Designing a minibinder against a DUF488 domain-containing protein

Let's begin with an arginine. It sits between a proline and a glycine, in a loop of our target, a DUF488 domain-containing protein from Bacilli. It offers a partner both a charged tip for hydrogen bonding and a long stem to lean against.

Here is the target: MAIKVKRIYDDKAEDDGVRVLVDRVWPRGISKENANLDEWLKNIGPTKELREWFNHDADKFEDFKKKYIKELENNDEQNEELKTLEGMVKDARKDVIILFGAKDEKHNQAVVLQSYLKDQGYK

And here is our starting minibinder, 67 residues long: YNFDPGDIYELYYFFNNLNPTIEEGRAVYQQFRQAVLDDPALDADLKRDQLEEIEETFQKWLARKLQ

Predicted structure:
Amino acid sequence: MAIKVKRIYDDKAEDDGVRVLVDRVWPRGISKENANLDEWLKNIGPTKELREWFNHDADKFEDFKKKYIKELENNDEQNEELKTLEGMVKDARKDVIILFGAKDEKHNQAVVLQSYLKDQGYK
Amino acid sequence: YNFDPGDIYELYYFFNNLNPTIEEGRAVYQQFRQAVLDDPALDADLKRDQLEEIEETFQKWLARKLQ
Repeated sequence: MAIKVKRIYDDKAEDDGVRVLVDRVWPRGISKENANLDEWLKNIGPTKELREWFNHDADKFEDFKKKYIKELENNDEQNEELKTLEGMVKDARKDVIILFGAKDEKHNQAVVLQSYLKDQGYK
Repeated sequence: YNFDPGDIYELYYFFNNLNPTIEEGRAVYQQFRQAVLDDPALDADLKRDQLEEIEETFQKWLARKLQ
């Protein structure tokens, strides 16, 4: 079992296990049916203020990680969704795929969540 | 401006980094709205949610611009 990150627009793989979307704003061009999600953890995503400030700017990514982790730890709604994701990872028998919509596959909140969970000892 | 109106983050970039005129800002805002309205993949609830995000982003920028 591994924690993977993947663009929601990439084709579903046969070995995709639990599929979880972590965008606050639903990605354009994909229906709920075609997304094939196990969960949409909308409220785990960064706040609007943080999303607008960061905007996938690679120069801001290290600061974004720190700010986003601080939100996850201090904001009750985001923390509850983080605990849900941790439970899904703990219980998963197959890979957990953290999905995101952004074109920048390296500088996004899904990458931060993956790294955070790995640092906590999951996977 | 060469952006993908299907990507809300390009709207954020446009308003926060490119210092558009009010005319330019309104035109891009309408372009993003129309892209949502025309998207056959989105059900009514998802369209409403995305239009609200676009509206909030535009109004926040407009308020700063008119300050």

Every structure and every change in binding I describe is a prediction, and none has been measured.

That arginine is the target's R28, and at the start it forms a salt bridge with the binder's D39. Nearby, the target presents hydrophobic surface at V25, W26 and W40, along with a charged helix carrying K48, R51 and E52. The binder meets these with its first and third helices and its loops. Each variant is made from the best design so far, which I call the reference, and is compared with it.

We start with Y12R and N16I, in the binder's first helix, and the pair is predicted to diminish binding. In the reference, Y12 hydrogen-bonds to the target's R51 and lies against R51, E52 and N55, while the binder's N16 only grazes E52. The variant has no reliably modelled position on the target. Losing the ring may matter, but we cannot separate the mutations.

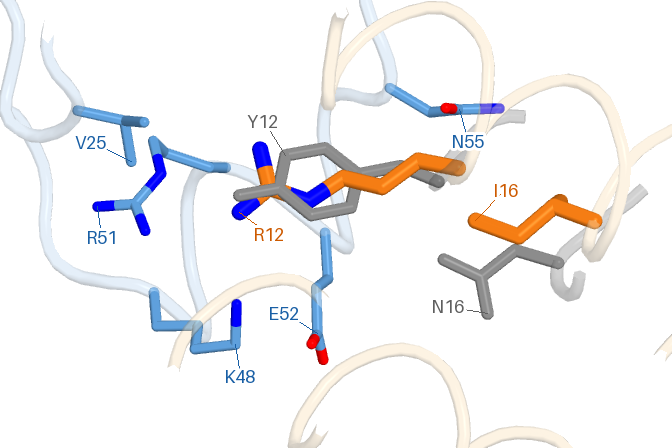
Y12R and N16I near target R51, E52 and N55, with old side chains gray, new ones orange and target residues blue. Each close-up shows one of several predicted models, with close polar atoms joined by dashes; the text counts only contacts that most of the models share.

Next come G6E and Y13L, which score about level with the reference. In the binder's opening loop, glutamate rests against target R28, which glycine hardly reached. Position 13 still just brushes target N55, and the binder's D4 stops packing against target K103. We keep neither mutation.

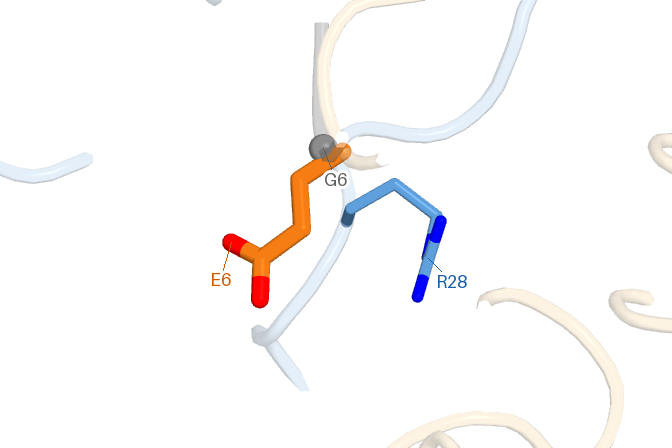
G6E beside the target's R28.

In the third helix, L46A, Q50H and E56D together leave predicted binding about the same. Alanine keeps leucine's contact with target W26 but loses K32 and W40. Histidine reproduces glutamine's contacts. Aspartate gains a salt bridge to target K48, though it sits near the like-charged E52. Gains and losses may cancel, and the reference stands.

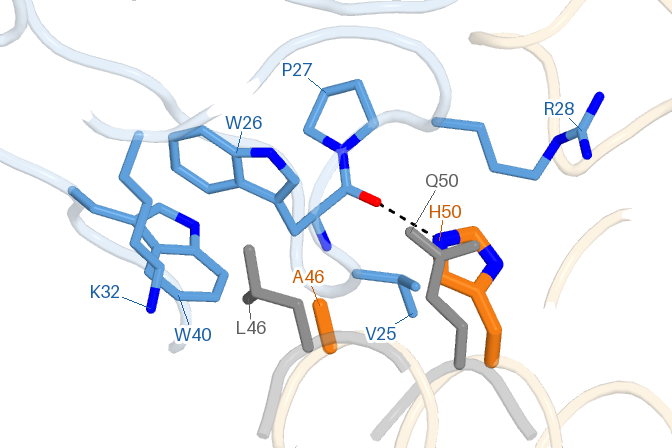
Q50H and L46A with target V25, W26, R28, K32 and W40.

On the same helix, L46F, D49G and E53W are computed to be strongly unfavorable. The binder's D49 had paired with target K42, and its E53 with target K48 and R51. Removing both acids while adding bulky rings plausibly suits this positive surface poorly, though there is no dependable model of the complex to check.

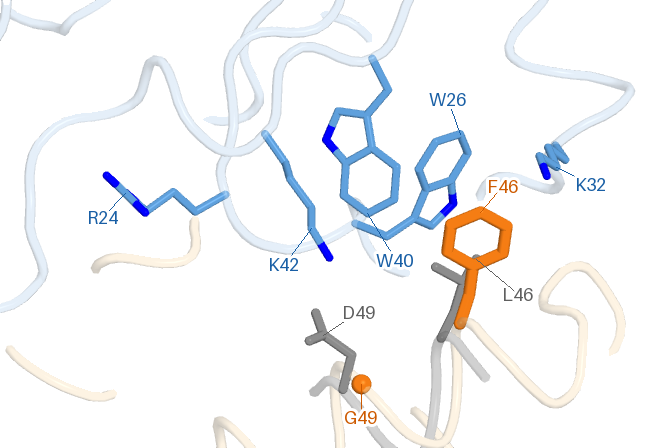
L46F and D49G with target W26, K32, W40 and K42.

Now take I8L alone, in the first helix. It scores about the same as the reference. Isoleucine has no steady contact with the target, whereas leucine, branching farther from the backbone, reaches target V25. Meanwhile, the binder's D4 and Y9 each give up some contact, and the variant is set aside.

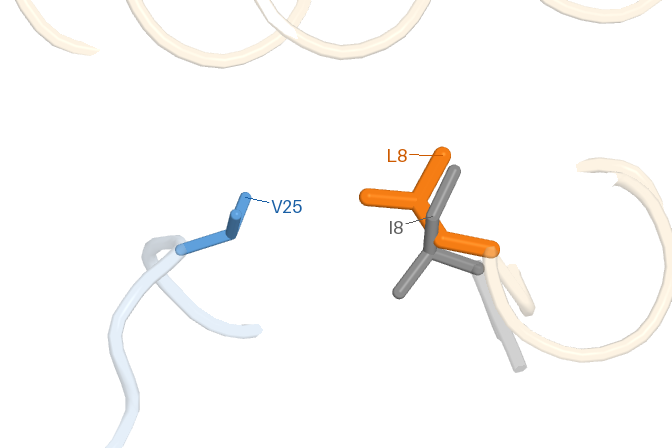
I8L beside the target's V25.

Combine I8L with Q50H, and the pair is predicted to boost binding. Leucine again meets target V25. Histidine, like the glutamine before it, lies against target V25 and R28 and hydrogen-bonds to the backbone of W26. Since I8L alone was neutral, histidine appears to help when leucine is present, although the contacts don't show why. This becomes our reference.

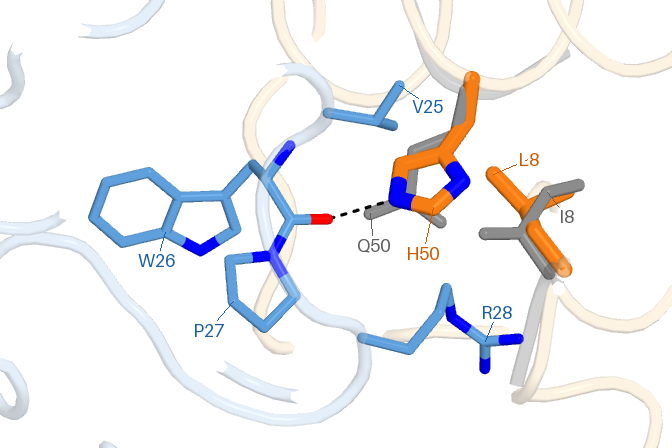
Q50H and I8L with target V25, W26, P27 and R28.

Our next variant carries Y9N, Y12Q and L46Q, and its predicted binding is essentially unchanged. At binder position 9, asparagine keeps target H56 and trades N55 for packing and a hydrogen bond with R51. Glutamine 12 meets target E52 as tyrosine did, while glutamine 46 retains only target W26. These polar replacements seem tolerable as a group, but we don't carry them forward.

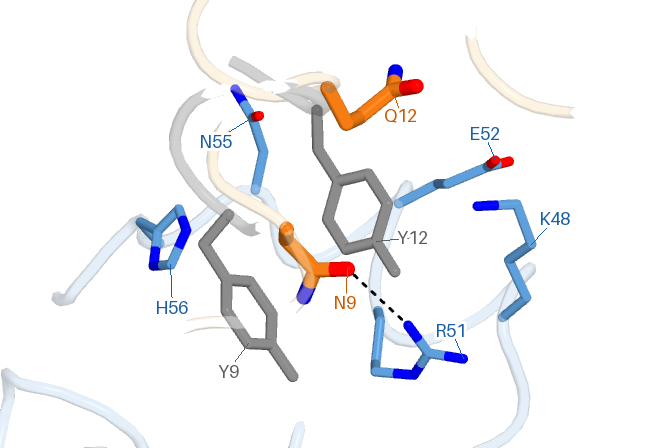
Y9N and Y12Q with target R51, E52, N55 and H56.

L46E on its own scores below the reference. Leucine spans the target's W26, K32 and W40. Glutamate keeps W26 and makes a salt bridge to K32, but lets go of W40. My inference is that the bridge doesn't repay the cost of drawing a charge out of water and setting it against aromatic surface.

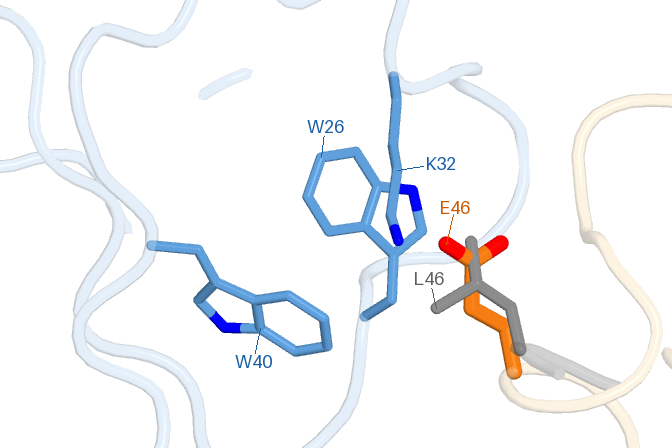
L46E with target W26, K32 and W40.

D4P with L46F is computed to be unfavorable. Proline removes the salt bridge from the binder's D4 to target K103, while phenylalanine touches the same target residues as leucine. The lost bridge is one suspect, but a stiffer loop or a bulkier side chain could also be responsible.

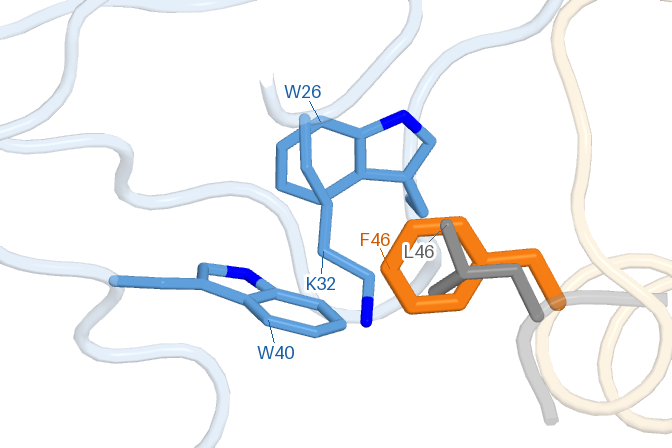
L46F with target W26, K32 and W40.

Back in the first helix, Y9H and L11A score above the reference. Tyrosine had rested on target N55 and H56. Histidine concentrates on N55, adding side-chain and backbone hydrogen bonds, and the binder's Y12 now meets that residue too. Position 11 has no lasting target contact either way, but it could act indirectly, so we can't assign the credit. Both mutations enter the reference.

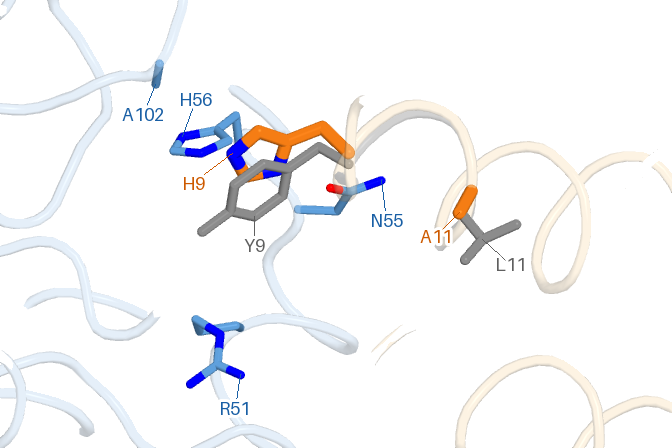
Y9H and L11A with target R51, N55, H56 and A102.

Now to the loop before the binder's third helix, where D39L is predicted to diminish binding sharply. Aspartate lies against target R28, pairs with its charge and hydrogen-bonds to the backbone of G29. Leucine can supply neither polar interaction, and the variant cannot be placed on the target with confidence.

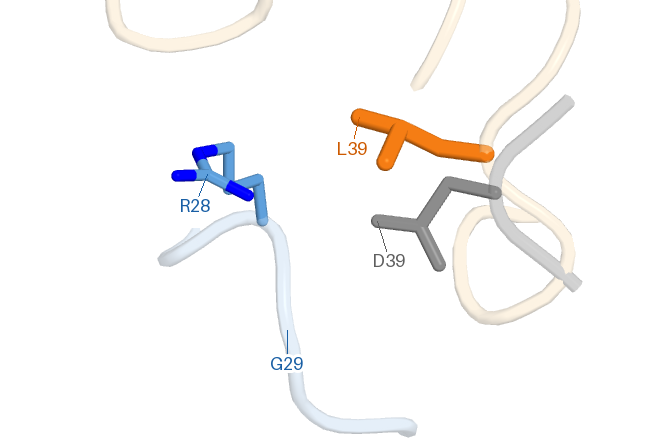
D39L with target R28 and G29.

L46K with E53K scores far below the reference. One lysine replaces the leucine beside target W26, K32 and W40, and the other replaces the acid paired with target K48 and R51. Repulsion is a reasonable guess at both sites, but no trustworthy bound arrangement emerges to show it.

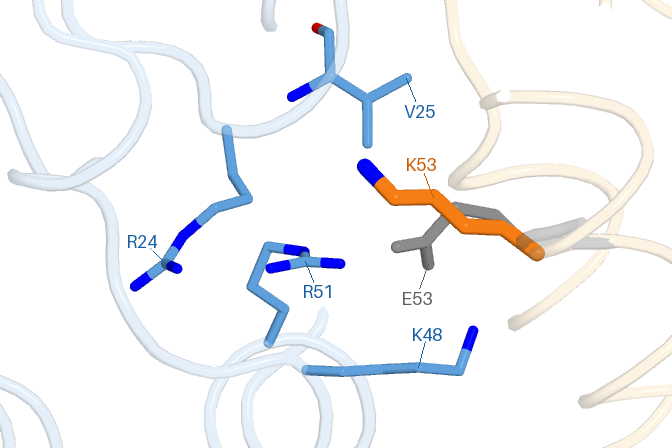
E53K, with the variant laid onto the earlier design's pose, near target R24, V25, K48 and R51.

What about D39Q? It is computed to be highly unfavorable. Glutamine can still form hydrogen bonds, but it is longer than aspartate and uncharged, and again the binder's placement is uncertain. Taken with the leucine result, this suggests that target R28 and G29 call for aspartate's charge, its short reach, or both.

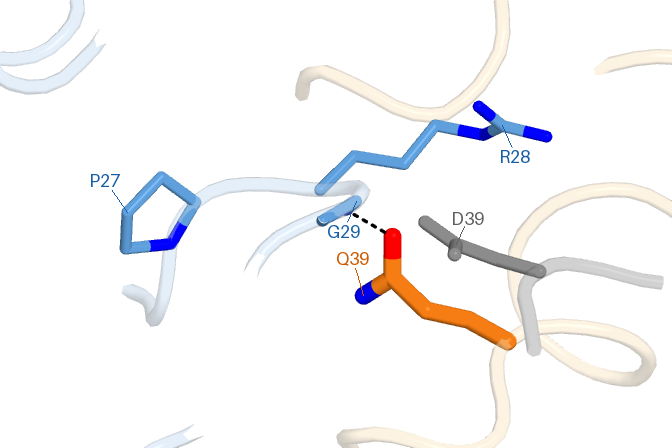
D39Q with target P27, R28 and G29.

In the opening loop, G6N is predicted to boost binding. Where glycine scarcely met target R28, asparagine lies against it and forms a hydrogen bond. The binder also gains a salt bridge from D7 to target K103, and a hydrogen bond from N16 to target E52. Glutamate here, tried alongside Y13L, reached R28 without a net benefit, so asparagine's particular geometry may be what counts. We carry G6N forward.

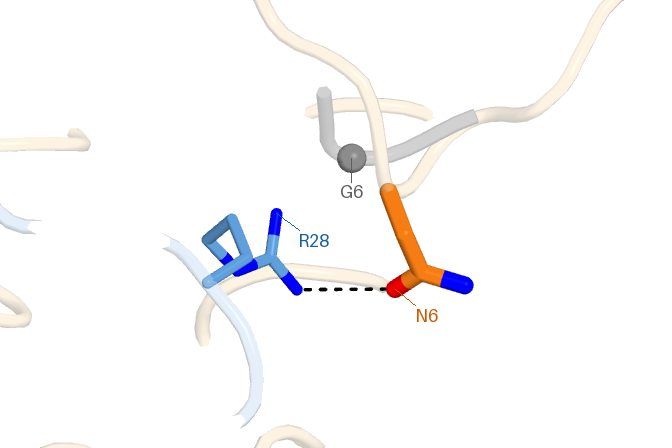
G6N beside the target's R28.

Next, H9Y, A27E and E56Q together are computed to be favorable. The restored tyrosine gives up histidine's side-chain hydrogen bonds and spreads across target R51, N55 and H56. Position 27, in the binder's second helix, has no steady target contact before or after, and glutamine 56 only skims target K48, against which glutamate had packed. The broader ring may help, but the contacts don't settle the cause. This variant is now the reference.

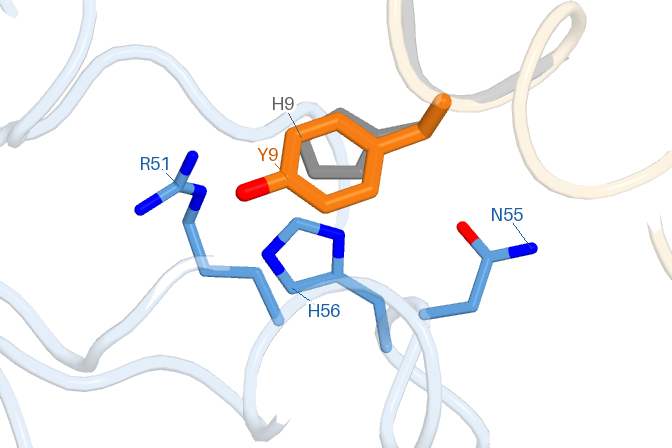
H9Y with target R51, N55 and H56.

N6G, N16G and Q56E score far below that reference. The glycines remove hydrogen bonds to target R28 and E52, while glutamate gains a salt bridge to target K48. The binder's D43 also loses its bridge to target K32. Undoing G6N probably contributes, and glycine at 16 may loosen the first helix as well.

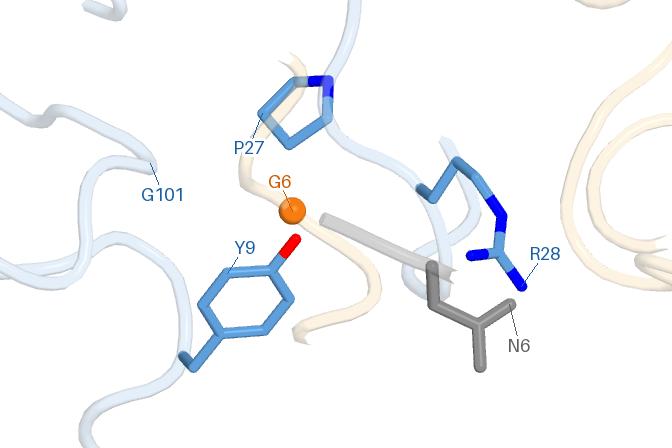
N6G, with the old binder laid onto the new pose, near the target's Y9, P27, R28 and G101.

In the second helix, V36M is predicted to diminish binding. Valine makes only glancing contact with target R28, and methionine packs against it. That added contact doesn't explain the loss, though a long, flexible side chain may be costly to fit beside an arginine already so well surrounded. We keep valine.

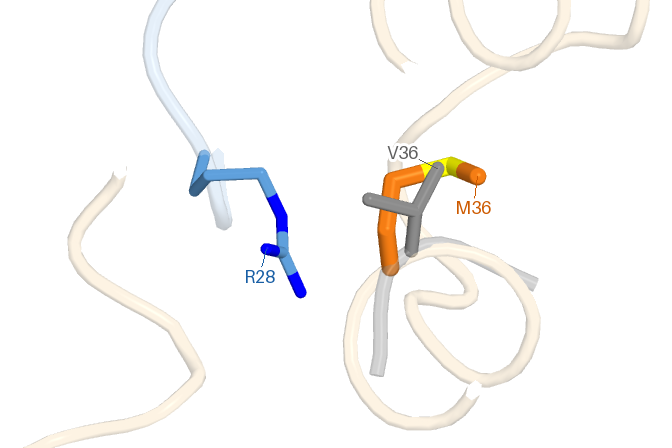
V36M beside the target's R28.

So our best design is the reference that came from H9Y, A27E and E56Q. It differs from the start by G6N, I8L, L11A, A27E, Q50H and E56Q, with position 9 back at tyrosine. It scores far above the starting design, and its interface is predicted with confidence.

Here is its sequence: YNFDPNDLYEAYYFFNNLNPTIEEGREVYQQFRQAVLDDPALDADLKRDHLEEIEQTFQKWLARKLQ

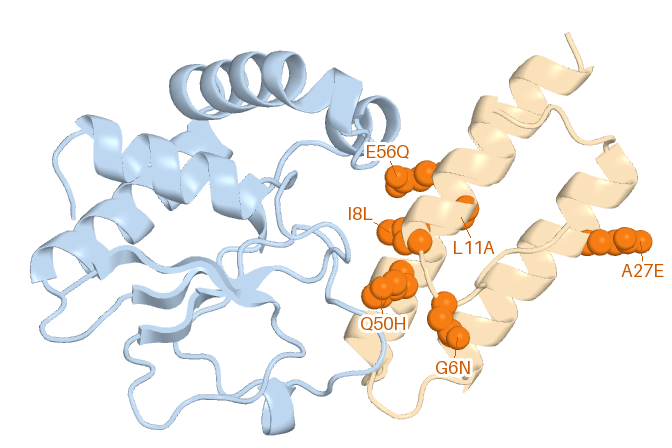
The whole final complex, with the target pale blue, the binder pale orange and side chains that differ from the start as orange spheres.

What, then, does this target want? The predictions favor well-matched polar partners around its R28. The clearest evidence is for aspartate at binder position 39 and asparagine at 6, each tested by single mutation. They also favor histidine at 50 together with leucine at 8, both lying against target V25.

Around that center, the favored design places leucine 46 on the target's W26 and W40, and tyrosine 9 across its R51, N55 and H56, although both positions accept other residues in some combinations. The binder's Y12 and N16 meet target E52. Acids face the target's positive charges: binder D4 and D7 pair with target K103, D43 with target K32, D49 with target K42, and E53 with target K48 and R51. None of those acids was tested alone.

The predictions argue against replacing the binder's D39, putting a charge at 46 or lengthening 36 to methionine. More tentatively, since these mutations came in groups, they discourage removing the acids at 49 and 53 or the asparagine at 16. Above all, they favor a binder that keeps its salt bridge and hydrogen bonds to the arginine we began with.